Nanobody substitutions against Exc1

Target, the Exc1 protein from Microbacteriaceae (possibly a single domain of it): MREWLTIQQAAFLVGRKKTSVYDWVKSGRLPSRVGVNGVTEVQSQEVLRVESSVKRGRPRGTASRNGENK

Starting nanobody (VHH): QVQLQESGGGLVEAGGSLRLSCLGSGLISGFVAMGWFRQAPGKEREFVASISSSGGTINYADSVKGRFTISRDNAKNTVYLQMSSLKPEDTAVYYCAGLDDSDFIVWGQGTQVTVSS

Computed backbone of the complex, before any changes:
Amino acid sequence: MREWLTIQQAAFLVGRKKTSVYDWVKSGRLPSRVGVNGVTEVQSQEVLRVESSVKRGRPRGTASRNGENK
Amino acid sequence: QVQLQESGGGLVEAGGSLRLSCLGSGLISGFVAMGWFRQAPGKEREFVASISSSGGTINYADSVKGRFTISRDNAKNTVYLQMSSLKPEDTAVYYCAGLDDSDFIVWGQGTQVTVSS
């Protein structure tokens, strides 16, 4: 169950905004590669793992309306 | 463009089961991912379940893990959501969605699921 996903696919599959997935890549929490055509890709298992870990850390979005990614 | 139509919603008692279906007007294999979302009155739409086009990536919201199962049947051009152990808080309009290769999301019209206590 390892497949490479675009940022758009990853965000859809984990039910998060693209900006959240981009932030995970930029912070180094989510490993990435540059696929064909120069598009950033992430592994399915890794995006699921990272999304699960942010849920366990109790997301800040409940208290931070102004910090919400759009 | 492929259109999506949900069916299978209805009224069910708590603890009961329903299977939702999402039929495409054209081949759903053209979507790079598909999923189910729901929206209760006065709340924002929330993620329920997703499946990649290969079927190799499946994800569930924590609130439905162990109770709901997403699947696809390419021969029937249909994505399913099998719901069991239903609770009143599962009451919502359920939407099927497909992500195309141009980052556009196609939404179905929605099907009402009402779970009575």

Residues are numbered sequentially along each chain, not by an antibody scheme. The site comprised a helical stretch of the target bearing Q8, Q9, F12, L13 and V14, the adjoining loop residues T6 and G15, the strand residues E3 and L5, and the helical residues S44, L48 and K55. The starting nanobody met it with all three CDRs and several framework side chains. Every structure, and the effect of every substitution, came from computer prediction rather than measurement.

Mutant 1. T57I replaced a CDR2 threonine that hydrogen-bonded to target E3 through both backbone and side chain and rested against target L13 and S44. It underperformed the starting design in silico. I57 kept the L13 and S44 contacts, and binder F47 reached target V14, but the bonds to E3 disappeared. Isoleucine has no hydroxyl to offer a carboxylate, which probably mattered in this arrangement of the loop.

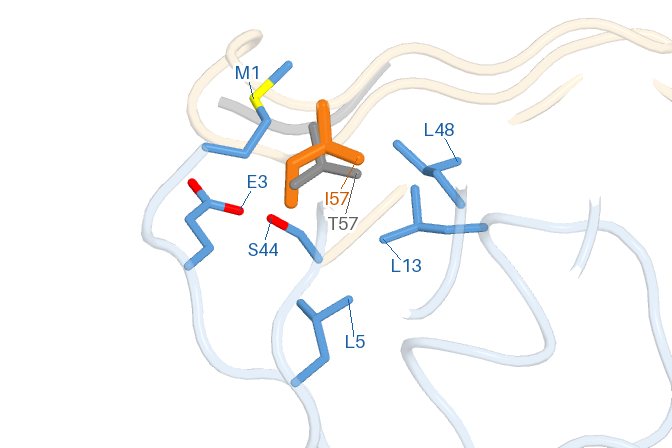
T57I near target E3, L13 and S44, with the old side chain in gray, the new one in orange and target residues in blue. The close-ups each come from a single predicted structure, whose polar contacts are dashed; the text follows the consensus of the predictions, so the two can differ.

Mutant 2. A33V enlarged a CDR1 alanine that lay against target F12 and L13. Predicted affinity was essentially unchanged, and the substitution was not kept. V33 touched the same residues, while binder D100 and D103 gained hydrogen bonds to target Q9. There seemed to be room for a somewhat larger nonpolar group.

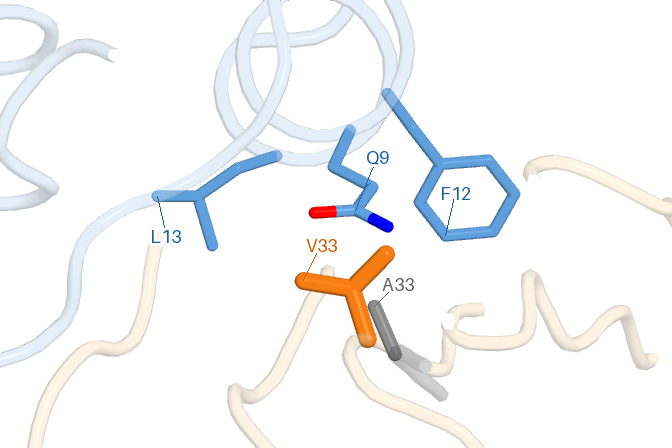
A33V beside target Q9, F12 and L13.

Mutant 3. G35V added a side chain where a CDR1 glycine only grazed target F12. Predicted affinity fell sharply, and the complex could not be modelled with confidence. The absence of a side chain may have been what left room for the F12 ring.

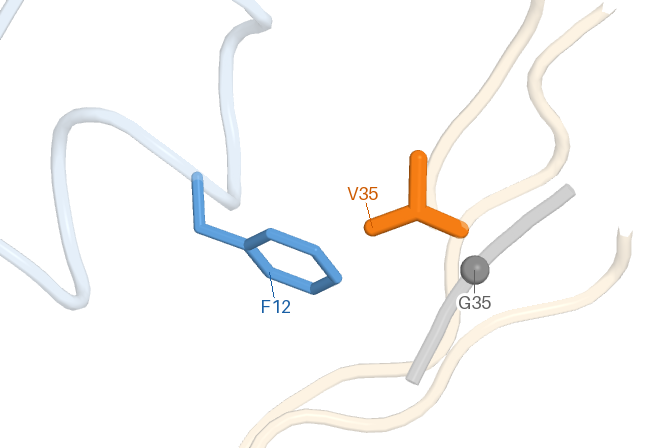
G35V and target F12.

Mutant 4. A33K was paired with L99F in CDR3. The alanine had contacted target F12 and L13, and the leucine target Q9 and F12. The pair was predicted to be very harmful, leaving no reliable binding orientation. A charge against a hydrophobic patch or a bulky ring crowding F12 could each have been responsible.

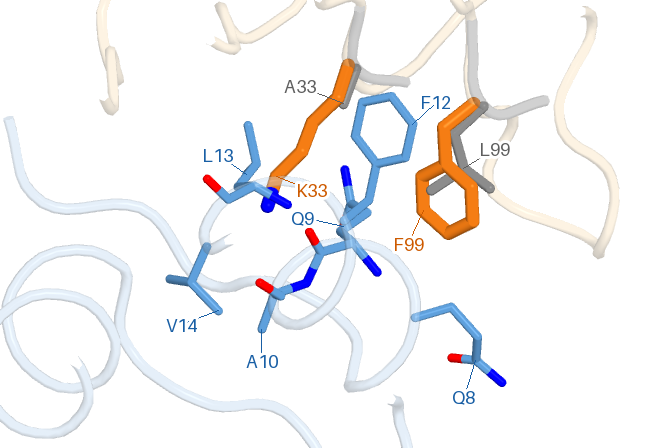
L99F and A33K, laid onto the earlier design's pose, near target Q9, F12 and L13.

Mutant 5. S54G and G56T changed CDR2, where the serine hydrogen-bonded to target E3 and the glycine lightly brushed target M1 and E3. The modelled interaction stayed about as strong, so the starting design was retained. G54 made no consistent contact, but T56 leaned on M1 and bonded to E3. One hydroxyl may simply have stood in for the other.

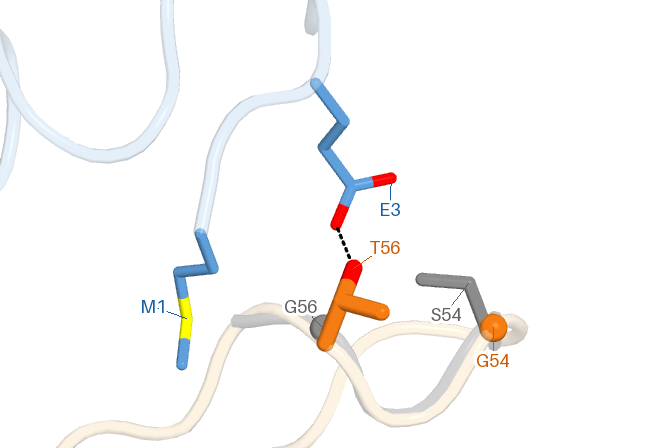
G56T and S54G with target M1 and E3.

Mutant 6. A33P put proline in place of the alanine facing target F12 and L13. Predicted affinity was much lower. P33 touched Q9 as well as F12 and L13, but binder V32 no longer rested on Q9. Proline restricts the backbone and lacks an amide hydrogen, so it may have distorted CDR1.

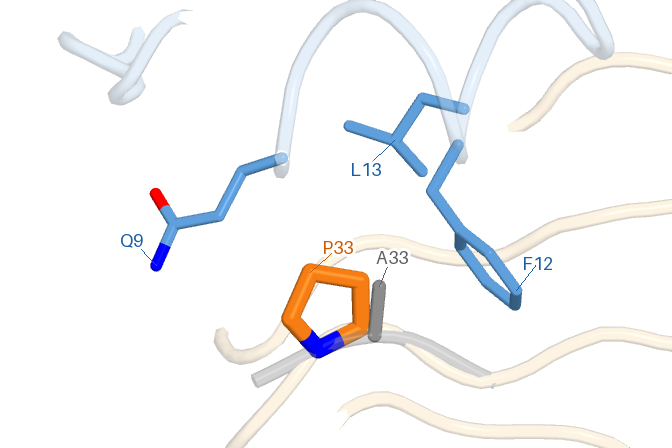
A33P against target Q9, F12 and L13.

Mutant 7. V32R and I58V were made together. V32, in CDR1, lay against target Q9 and bonded to it through the backbone, while I58, in CDR2, hardly reached target L48. The modelled interaction got far weaker, and no dependable complex emerged. The long, charged arginine was the likelier cause, though neither substitution was tested alone.

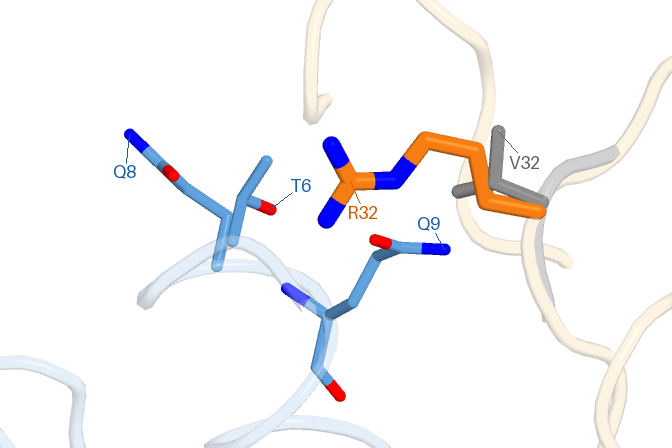
V32R, laid onto the earlier design's pose, near target T6, Q8 and Q9.

Mutant 8. A33L lengthened the side chain facing target F12 and L13, and I105T replaced a CDR3 isoleucine that sat against F12. This mutant outperformed the starting design in silico and became the best design so far, carrying both substitutions forward. L33 spanned target Q9, F12 and L13, whereas T105 only skimmed Q8 and F12. Binder F47 also gained contact with target V14, and binder D103 a hydrogen bond to Q9. Leucine plausibly covered the helix more fully, but the gain could not be assigned to either substitution alone.

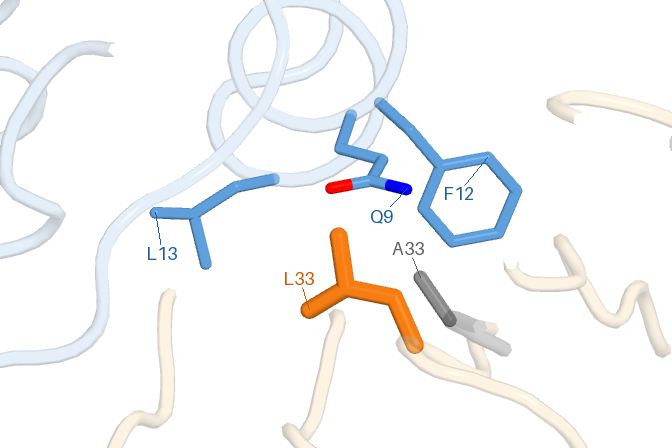
A33L with target Q9, F12 and L13.

Mutant 9. S50Y and S52M replaced two CDR2 serines. S50 touched target F12 and L13 and hydrogen-bonded to the L13 backbone, and S52 bonded to target E3. Predicted affinity dropped far below that of the best design so far, with no trustworthy placement of the nanobody. The larger side chains probably did not fit where small hydroxyl groups had bonded at close range.

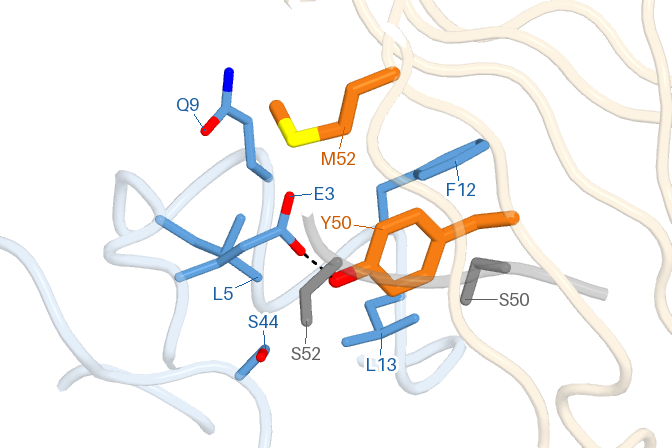
S50Y and S52M near target E3, F12 and L13.

Mutant 10. V32N made the CDR1 residue resting on target Q9 polar. It was predicted to be harmful. N32 still lay against Q9, so the contacts did not explain the loss.

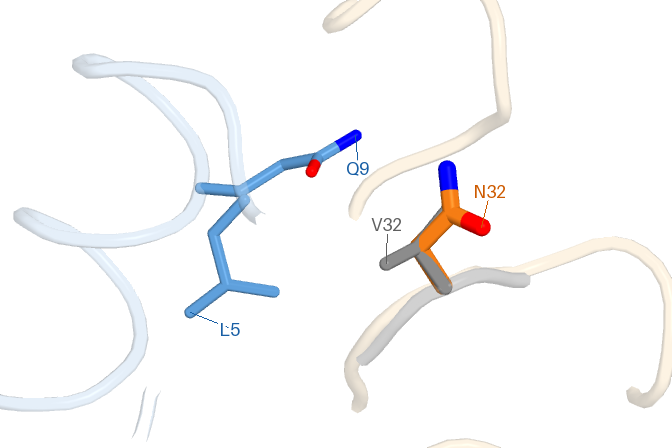
V32N beside target L5 and Q9.

Mutant 11. L33W was combined with S50I. The leucine had covered target Q9, F12 and L13, and the serine had touched F12 and L13 and bonded to the L13 backbone. The mutant underperformed by a wide margin in silico and yielded no convincing complex. Both substitutions added bulk over the same patch, and isoleucine removed the bonding hydroxyl. Either could have been enough.

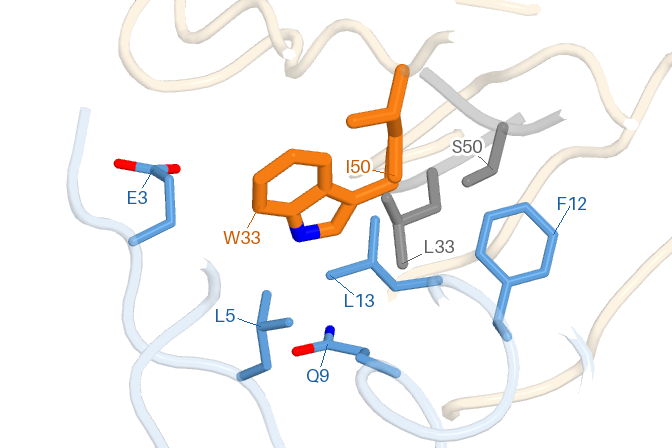
L33W and S50I near target Q9, F12 and L13.

Mutant 12. M34Y altered a CDR1 residue in marginal contact with target F12, and N59I a CDR2 asparagine that bonded to the target L13 backbone and touched L48. Predicted affinity fell. Y34 remained marginal, and I59 lay against L13 and L48 without the hydrogen bond. Binder F47 lost L13 and binder S54 its bond to target E3, although binder D103 reached target T6. The missing backbone bond was a plausible cause, but an effect of the tyrosine could not be excluded.

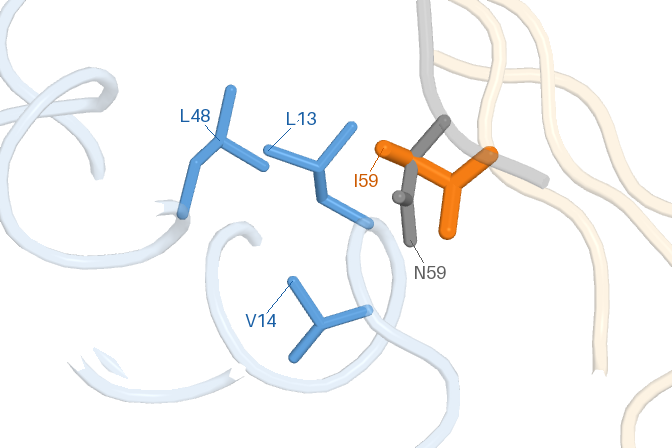
N59I with target L13, V14 and L48.

Mutant 13. L99I exchanged the CDR3 leucine lying across target Q8, Q9 and F12 for its isomer. The modelled interaction got stronger, and L99I joined A33L and I105T in the best design so far. I99 touched the same residues. Binder D100 gained a backbone hydrogen bond to Q9 and binder D103 a contact with target T6, while binder S54 lost its bond to target E3. Branching closer to the backbone may have settled CDR3 more favorably against the helix.

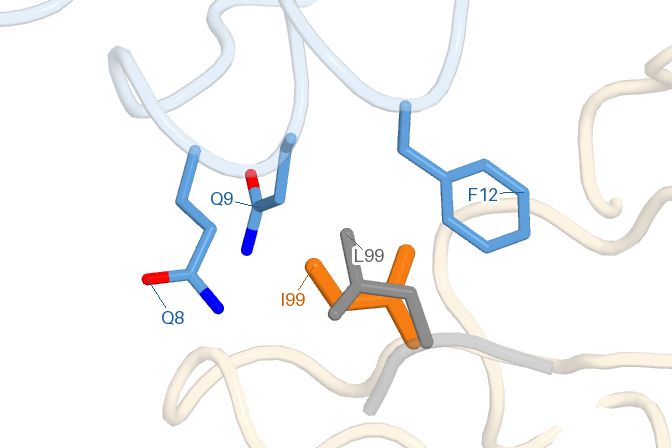
L99I against target Q8, Q9 and F12.

Mutant 14. G35L placed leucine at the CDR1 glycine on the fringe of target F12. Predicted affinity was far lower, and the nanobody found no well-defined position. As with valine, the added side chain probably took up space needed for F12 or for the nanobody's own packing.

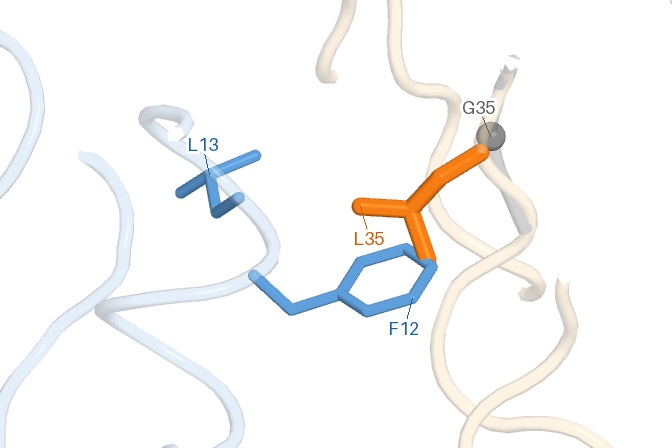
G35L, laid onto the earlier design's pose, near target F12 and L13.

Mutant 15. D101S removed a CDR3 charge that made only glancing contact with target Q9. It was predicted to be harmless but no improvement, and was not kept. S101 was just as peripheral, suggesting that this side chain contributed little.

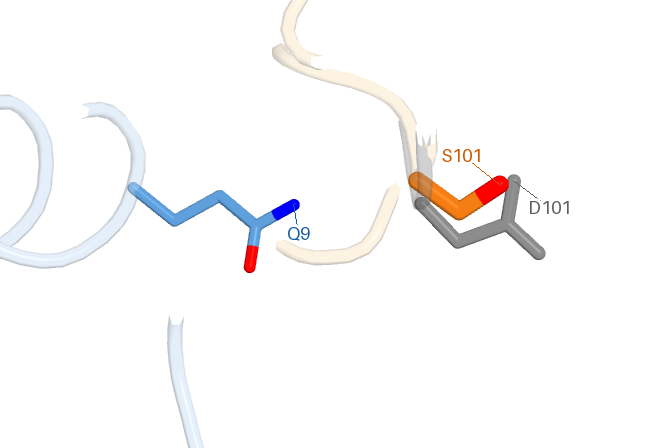
D101S and target Q9.

Mutant 16. S54N changed a CDR2 serine that by then scarcely met target E3. Predicted affinity held level, and the serine stayed. N54 came into no firmer contact, consistent with a position at the edge of the interface.

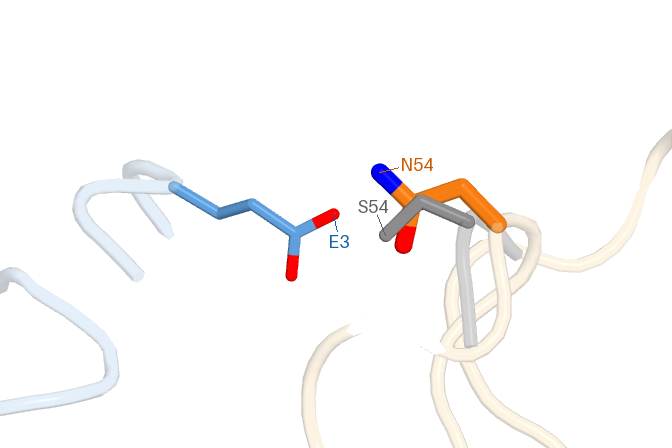
S54N and target E3.

Mutant 17. D103N neutralized a CDR3 aspartate that hydrogen-bonded to target T6 and Q9 and lay against T6 and Q8. It performed about equally in silico and was not adopted. N103 preserved those contacts and added a backbone bond to Q8. With uncharged partners, hydrogen bonding apparently mattered more than the negative charge.

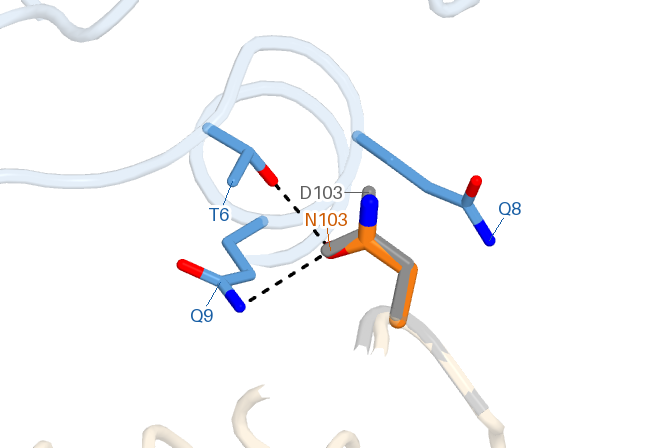
D103N with target T6, Q8 and Q9.

Mutant 18. T57I and D101S were revisited together, with T57 now resting only on target L13 and D101 still grazing target Q9. The modelled interaction barely changed, and the best design so far stood. I57 and S101 kept those same contacts. Unlike in mutant 1, the threonine had no bonds to target E3 to lose, which may explain why isoleucine was tolerated.

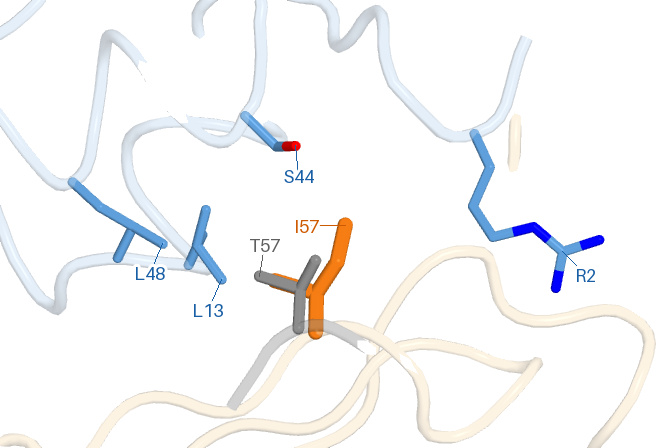
T57I near target R2, L13, S44 and L48.

The best design overall was mutant 13, carrying A33L, L99I and I105T. Its predicted affinity was much higher than the starting design's, and its interface was modelled with confidence.

Final nanobody: QVQLQESGGGLVEAGGSLRLSCLGSGLISGFVLMGWFRQAPGKEREFVASISSSGGTINYADSVKGRFTISRDNAKNTVYLQMSSLKPEDTAVYYCAGIDDSDFTVWGQGTQVTVSS

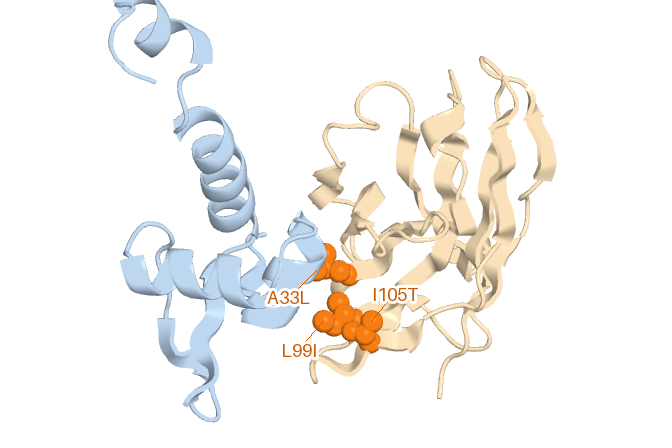
The final complex, with the target in pale blue, the binder in pale orange and side chains that differ from the start as orange spheres.

The predictions favored a binder that wrapped target F12 and L13 in closely fitted nonpolar side chains. Binder L33 and I99 covered F12 and neighboring Q9, with F37 and A97 also meeting F12, V32 resting on Q9, and F47 lying along target L13, V14 and G15. Medium-sized aliphatic residues suited positions 33 and 99, valine was preferred to asparagine at 32, and position 35 appeared to need glycine.

Around this core, the favored designs kept small polar residues. Binder S50 and N59 bonded to the target L13 backbone, the D100 backbone to target Q9, and aspartate or asparagine at 103 to target T6 and Q9. Binder D62 formed a salt bridge with target K55, close to the like charge of binder K65, but neither position was varied. Positions 54 and 101 were forgiving, as was 57 once it no longer bonded to target E3.

The predictions argued against proline at binder position 33 and added bulk at 35. Less certainly, since these came in pairs, they also disfavored long charged residues at 32 or 33, aromatic rings at 33, 50 or 99, and trading the backbone hydrogen bonds of S50 and N59 for extra hydrophobic surface.